# A minibinder against a bacterial GIY-YIG domain-containing protein

The target is a bacterial GIY-YIG domain-containing protein, or possibly one domain of it. Its site combines exposed strand backbone with side chains from neighboring helices.

Target sequence: MVSRASEASRGPPHIVYYVYILQCSDTSFYVGSTTNLEDRVLAHNAGRGSAYTSKRRPVRLMYMEHFETEAEAVKRERQLKRWSAEKKRSLISGDIQTLKRLSKRYRD

Starting minibinder, 86 residues: DLRARKLASFREAVKAGVSKAVLKRFASALITDPDAEKHAGDLYLFFLEQNPDATARQQVAFLAFMQEFRAFIRELRERREREREQ

A model of the two together, with the target as the first chain:
């Protein structure tokens, strides 16, 4: 059979790159990237994810973003790694609404 | 299209085995509580506590749904505010 499936798959599964935030058992956050989020979460909780998370299990997936390119994902991962725990918490909780409320001037 | 992404994420969560009733209950919480976006992380943690046997696939799918639904509700509220200004 001709590779018609790959030709006709103009919407075939693309490689999707995820950037994610885990909350560790000590309430700290871990930022990573992967092409298979399910496997990565399992690996972290099995102690095969990173030295940091292996000592702080269980970890819980709290946030994710997806990208079509590795470059975009790496850039975002680096950005989020630089953020304070408070900024990561705001992103997890939907920081746009939190930021709007915090920066809003209220008339008394 | 946020509406289409919300519907797709709902369908994917159901395929992963997340109960429709659970999904609808959490969606309803986001619609009816004006501060629900502020507490979205707490809602997700509540899902994990109530479903300790949830697979990684189910956890990923539920989180994706919650994030897409929040985006949809935010856009819907912004649209309604624009319409009231007519």
């Amino acid at each position: 059979m001709v590779s018609r499936a790959s030709e006709a798959s103009r919407g075939p599964p693309h490689i999707v790159y995820y950037v994610y935030i885990l909350q560790c058992s000590d309430t700290s956050f871990y930022v990573g990237s992967t092409t298979n989020l399910e496997d990565r979460v399992l690996a972290h909780n099995a102690g095969r994810g990173s030295a940091y998370t292996s000592k702080r299990r269980p970890v819980r997936l709290m946030y994710m973003e997806h990208f079509e390119t590795e470059a975009e994902a790496v850039k975002r991962e680096r950005q989020l790694k630089r953020w304070s725990a408070e900024k990561k918490r705001s992103l997890i909780s939907g920081d746009i609404q939190t930021l709007k409320r915090l920066s809003k001037r209220y008339r008394d | 299209d946020l509406r289409a992404r919300k519907l797709a994420s709902f369908r994917e969560a159901v395929k992963a085995g997340v109960s429709k009733a659970v999904l609808k209950r959490f969606a309803s919480a986001l619609i009816t509580d004006p501060d629900a976006e502020k507490h979205a992380g707490d809602l997700y943690l509540f899902f994990l506590e109530q479903n300790p046997d949830a697979t990684a696939r189910q956890q990923v799918a539920f989180l994706a749904f919650m994030q897409e639904f929040r985006a949809f509700i935010r856009e819907l509220r912004e649209r309604r505010e624009r319409e009231r200004e007519q």

The binder's helices 3 and 4 meet the target strand from Arg60 to Met64. Helix 4 also reaches target Leu37, Glu38, Leu42 and Ile92. All structures and effects on binding are a prediction model's presumably reasonable guesses, not measurements. Each step modifies the incumbent, the best design so far.

## Step 1: E37D, A56R and R70Y

As a result of E37D, A56R and R70Y, predicted affinity falls sharply. No reliable complex emerges. In the incumbent, binder Ala56 rests against target Glu38 and Leu42, where arginine may not fit, and binder Arg70 hydrogen-bonds to the backbone of target Ile92. Binder Glu37 only grazes the site. The substitutions' effects cannot be separated.

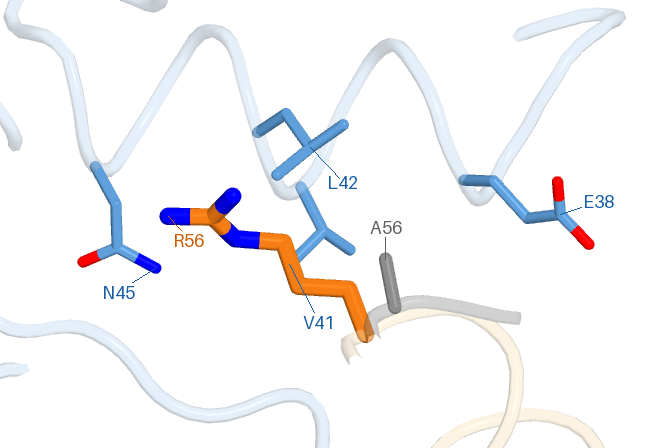
A56R overlaid on the earlier pose near target Glu38, Val41 and Leu42, with the old side chain gray, the new orange and target residues blue. Dashes in these pictures mark polar contacts in a single prediction; a bond that most other predictions lack is treated as absent in the text.

## Step 2: L63P, R74K and E78R

The sequence containing L63P, R74K and E78R is predicted to bind far more loosely. Its placement is uncertain. Binder Arg74 and Glu78 are peripheral, but Leu63 lies across target Leu61 through Met64. Proline, which disrupts helices, is the likeliest cause.

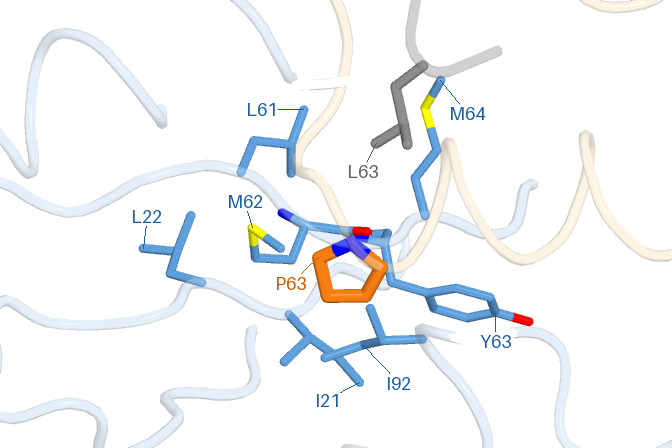
L63P overlaid on the earlier pose, beside target Leu61 through Met64.

## Step 3: D35E, R57E and Q67K

Modelled binding after D35E, R57E and Q67K is much weaker. The variant finds no dependable orientation. Binder Arg57 lies against target Glu38, so reversing its charge may cause repulsion. Binder Gln67 hydrogen-bonds to the backbone of target Met64, which lysine may do poorly. Binder Asp35 has no lasting contact.

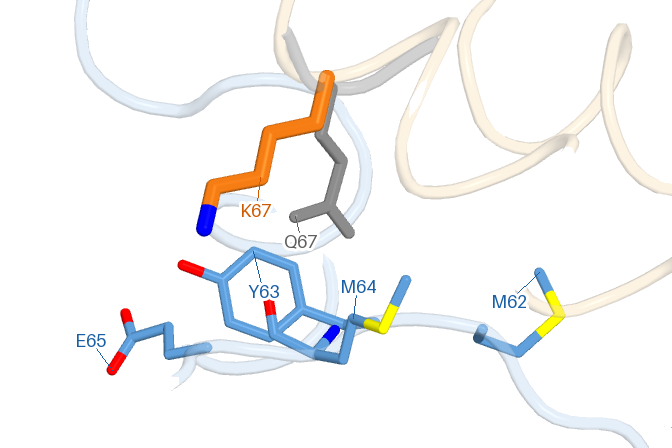
Q67K overlaid on the earlier pose, beside target Met62 through Glu65.

## Step 4: A64R

With A64R, predicted affinity roughly holds. In binder helix 4, alanine only brushes target Met64, whereas arginine lies against it and hydrogen-bonds to target Tyr18. The cost of ordering a flexible side chain may offset these contacts. The substitution is not retained.

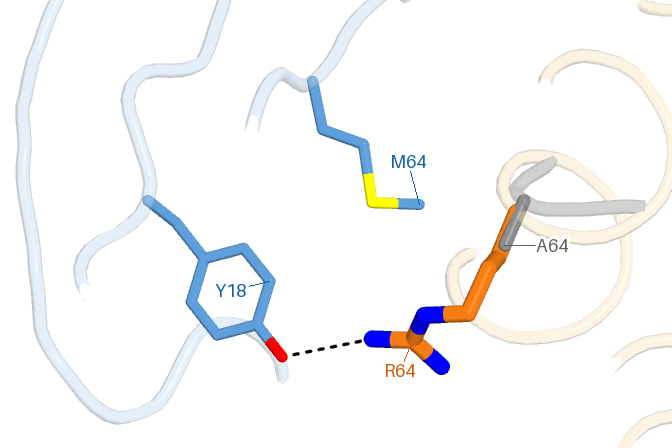
A64R beside target Tyr18 and Met64.

## Step 5: V22I

The sequence containing V22I is expected to bind about as tightly as before. Neither side chain, in binder helix 2, engages the target, and the starting design remains the incumbent.

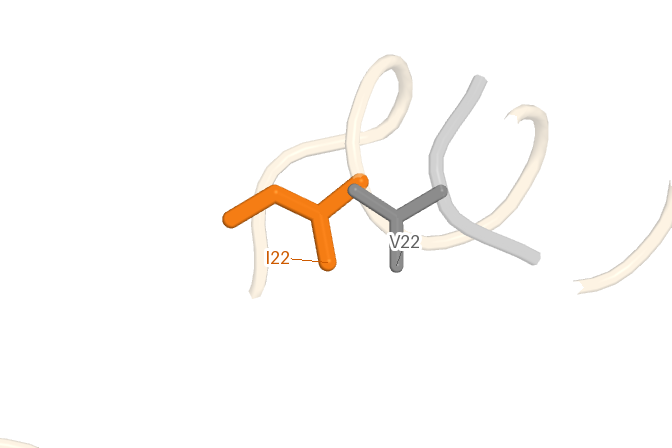
V22I, with no target residue close enough to show.

## Step 6: L63F

Computed binding after L63F is far weaker. Leucine's fit against target Leu61 through Met64 gives way to an uncertain complex. Hydrophobicity alone appears insufficient, and the rigid aromatic ring may be too bulky.

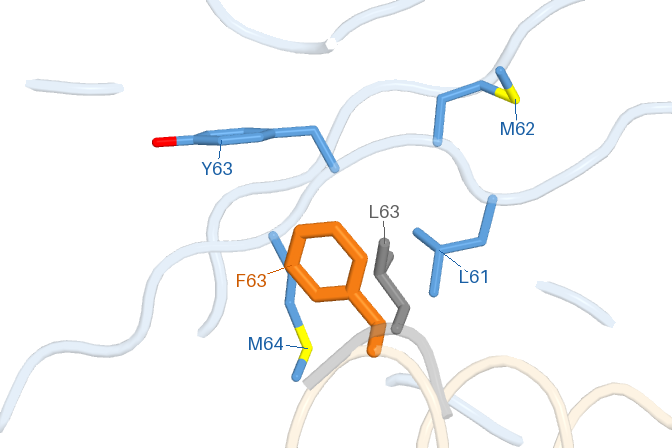
L63F beside target Leu61 through Met64.

## Step 7: L45Q

As a result of L45Q, predicted affinity increases. Both side chains, in binder helix 3, rest on target Met62. Elsewhere, binder Gln59 gains a hydrogen bond to the backbone of target Leu61 and binder Lys38 meets target Asp95, while binder Val60 leaves target Met64. Glutamine may preserve packing while better suiting partly polar surroundings. This variant becomes the incumbent.

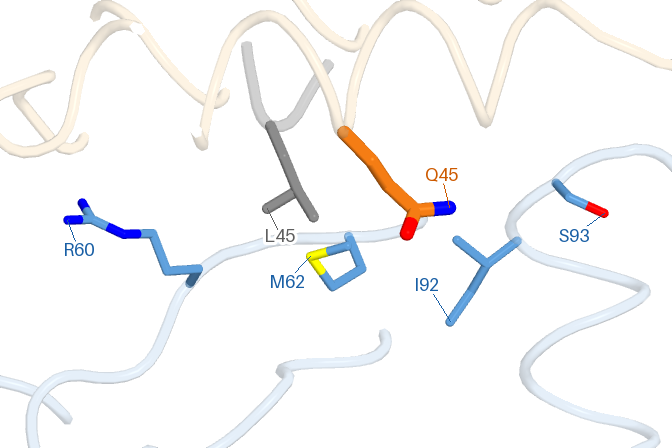
L45Q among target Arg60, Met62, Ile92 and Ser93.

## Step 8: K6F, E37R and F46L

The sequence containing K6F, E37R and F46L is predicted to bind much more loosely. Of these binder positions, only 37 even skims the target. Yet binder Tyr44 loses its hydrogen bond to target Leu61, and contacts with target Val41 and Asp95 lapse while one with Ile96 forms. Altered packing within the binder may shift its helices.

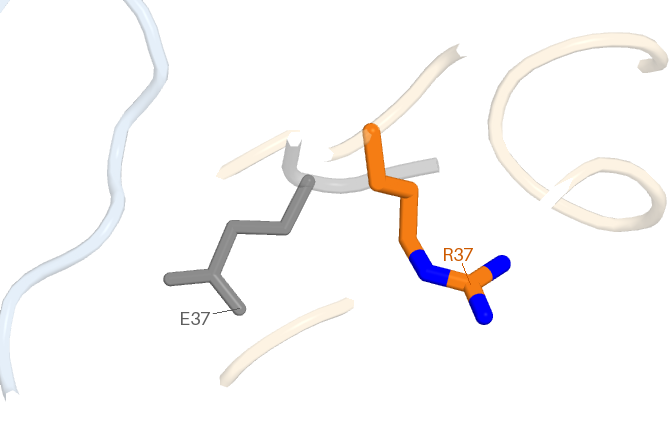
E37R, with the old binder overlaid on the new pose and no target residue nearby.

## Step 9: Y44R, A64M and E78A

Expected binding after Y44R, A64M and E78A is far weaker. The binder cannot be placed reliably. Its Ala64 and Glu78 offer little contact to lose, so suspicion falls on replacing Tyr44, which bonds to the backbone of target Leu61 and covers target Met62.

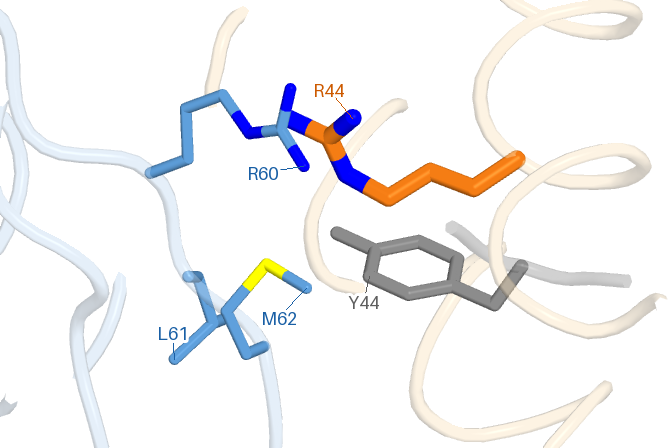
Y44R beside target Arg60, Leu61 and Met62.

## Step 10: Q67R

With Q67R, computed affinity drops steeply. Binder Gln67 hydrogen-bonds to the backbone of target Met64, but arginine yields no convincing complex. A compact, neutral amide seems better matched to this backbone than a long cation.

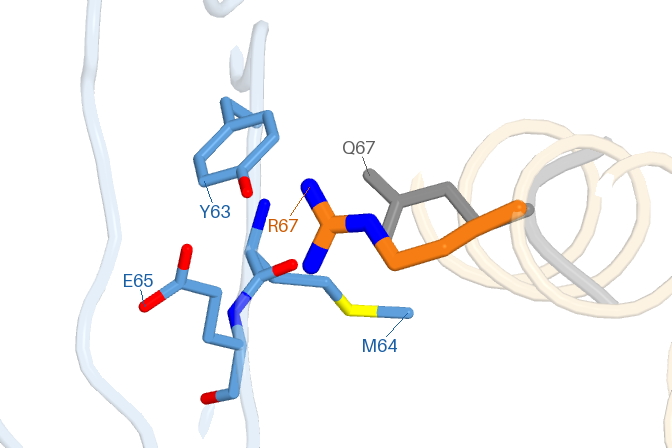
Q67R overlaid on the earlier pose, beside target Tyr63, Met64 and Glu65.

## Step 11: A29K, L48N and A64R

The sequence containing A29K, L48N and A64R is predicted to bind more tightly. Where binder Leu48 merely leans on target Arg60, asparagine hydrogen-bonds to it through both side chain and backbone. Binder Arg64 again engages target Tyr18 and Met64, while binder position 29 stays out of contact.

Backbone atoms of target Ser93 and Gly94 gain hydrogen bonds with binder Ala40 and Arg70, respectively, although binder Lys38 leaves target Asp95. Since A64R alone changes little in step 4, L48N is a plausible contributor, but it is not isolated. All three substitutions enter the incumbent.

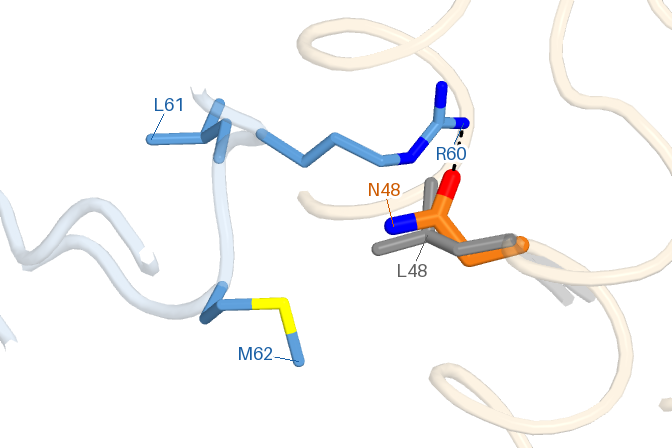
L48N beside target Arg60, Leu61 and Met62.

## Step 12: A27V, N48L and Q67R

Modelled binding after A27V, N48L and Q67R is much weaker. No trustworthy arrangement results. The binder gives up amides that bond to target Arg60 and Met64, a likelier explanation than the change at its noncontacting Ala27.

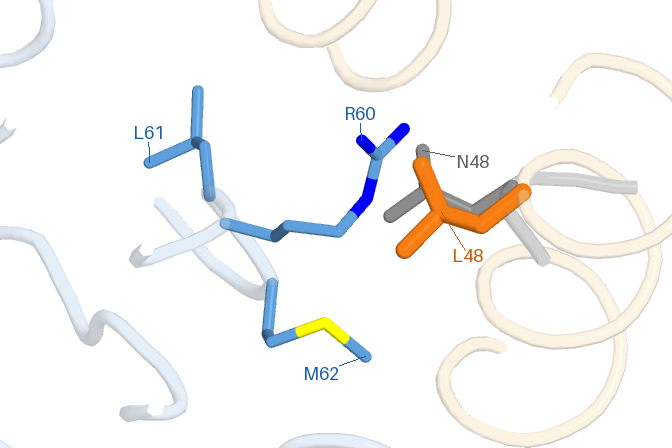
N48L overlaid on the earlier pose, beside target Arg60, Leu61 and Met62.

## Step 13: Y44L

As a result of Y44L, predicted affinity decreases. Leucine still touches target Met62 but has no hydroxyl to offer the backbone of target Leu61. Neighboring binder Gln45 also loses target Gln23 and Met62, and binder Ala40 loses target Ser93, suggesting that tyrosine helps seat helix 3.

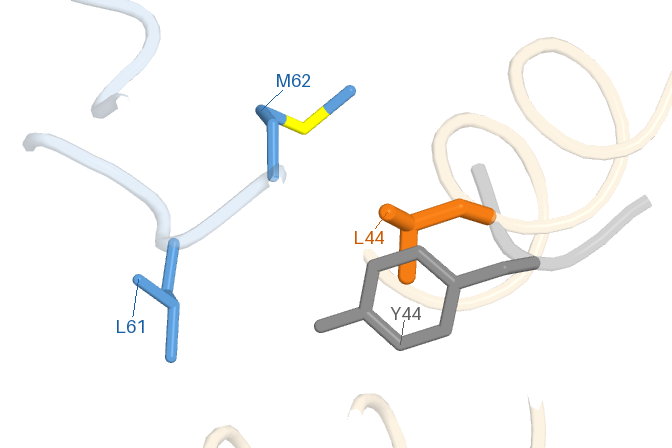
Y44L beside target Leu61 and Met62.

## Step 14: N48L, Q67R and L76E

The sequence containing N48L, Q67R and L76E is expected to bind far more loosely. The binder docks differently, with none of these positions in sustained contact. Losing the amide bonds to target Arg60 and Met64 may release it from the strand, though L76E could contribute.

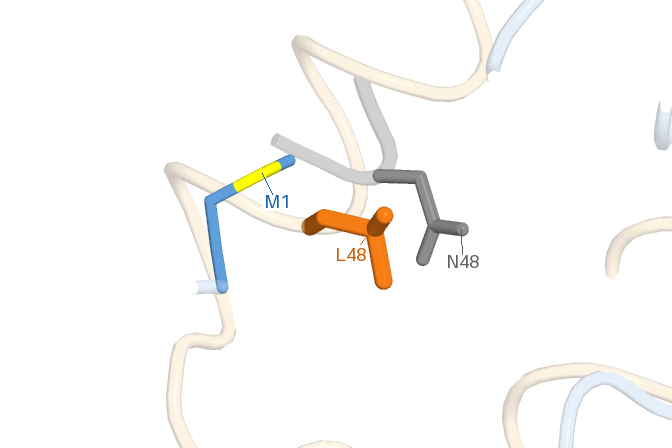
N48L near target Met1, with the old binder overlaid on the new pose.

## Step 15: Q67R

Predicted binding after Q67R alone is far weaker in this incumbent too. Arginine keeps a bond to the backbone of target Met64 and adds packing against that residue and target Glu65, but binder Asn48 loses its backbone bond to target Arg60. Accommodating the longer side chain may strain the interface elsewhere.

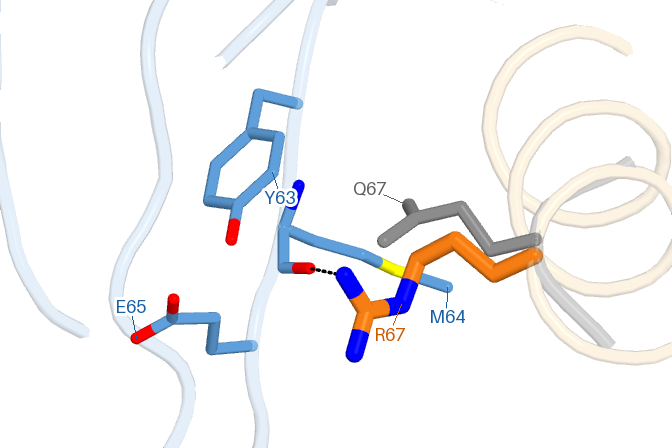
Q67R beside target Tyr63, Met64 and Glu65.

## Step 16: D42Y

With D42Y, computed affinity decreases. Asp42, in binder helix 3, hydrogen-bonds to target Ser93, which tyrosine scarcely reaches. Bonds from other binder residues to target Gln23, Ser93 and Gly94 also disappear. The small carboxylate probably helps secure this edge.

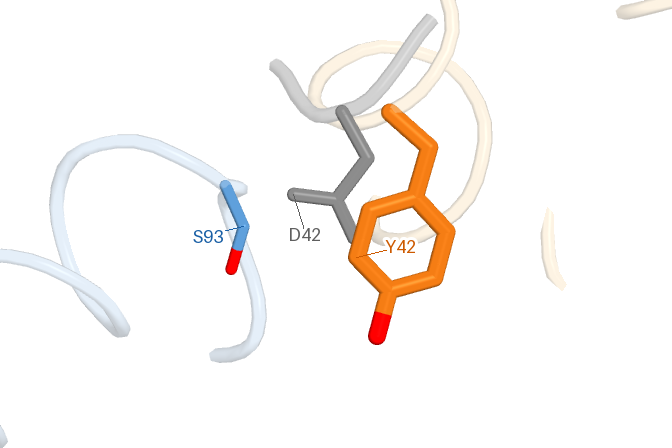
D42Y beside target Ser93.

## Step 17: L76E

The sequence containing L76E is predicted to bind much more loosely. Neither side chain, in binder helix 4, engages the target, so direct contacts offer no explanation. Binder Ala40 and Gly41 lose bonds to target Ser93, as does binder Gln45 to target Gln23, despite a regained bond to target Ile92. The charge may disturb the binder's fold.

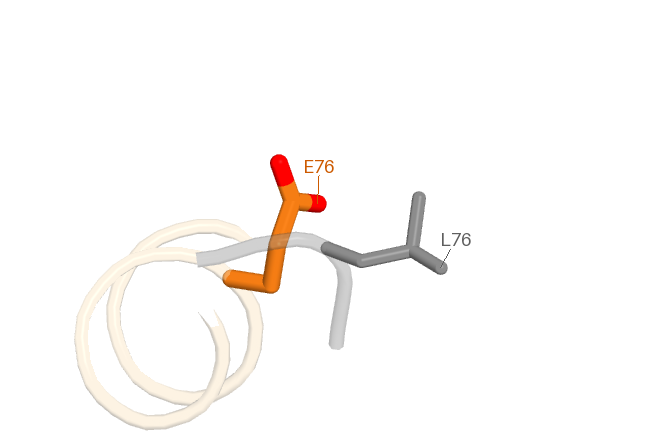
L76E, with no target residue close enough to show.

## What the target favors

The best design comes from step 11 and carries A29K, L45Q, L48N and A64R. Its interface is confidently modelled, and its predicted binding is far stronger than the starting design's.

Final sequence: DLRARKLASFREAVKAGVSKAVLKRFASKLITDPDAEKHAGDLYQFFNEQNPDATARQQVAFLRFMQEFRAFIRELRERREREREQ

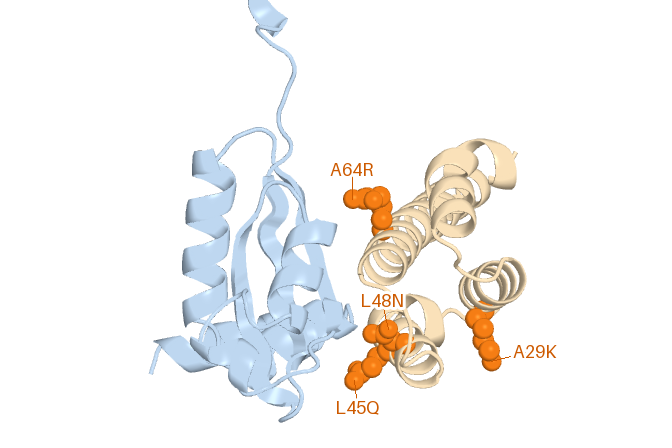
The final complex, with the target pale blue, the binder pale orange and side chains that differ from the start as orange spheres.

The predictions favor close aliphatic packing surrounded by well-placed hydrogen bonds. Binder Leu63 covers the target strand, while binder Tyr44, Gln59 and Gln67 supply a hydroxyl and amides to its backbone. Amides also suit binder positions 45 and 48, facing target Gln23 and Arg60, and aspartate suits binder position 42, facing target Ser93. Binder Arg64 reaches target Tyr18, though it shows no clear benefit alone.

Within the binder, the predictions disfavor aromatic bulk at 42 or 63, leucine at 44 and arginine at 67. Less certainly, they support keeping Ala56 small, Arg57 positive and helix 4 free of proline. They also favor retaining hydrophobic Leu76, which may support the interface without being part of it.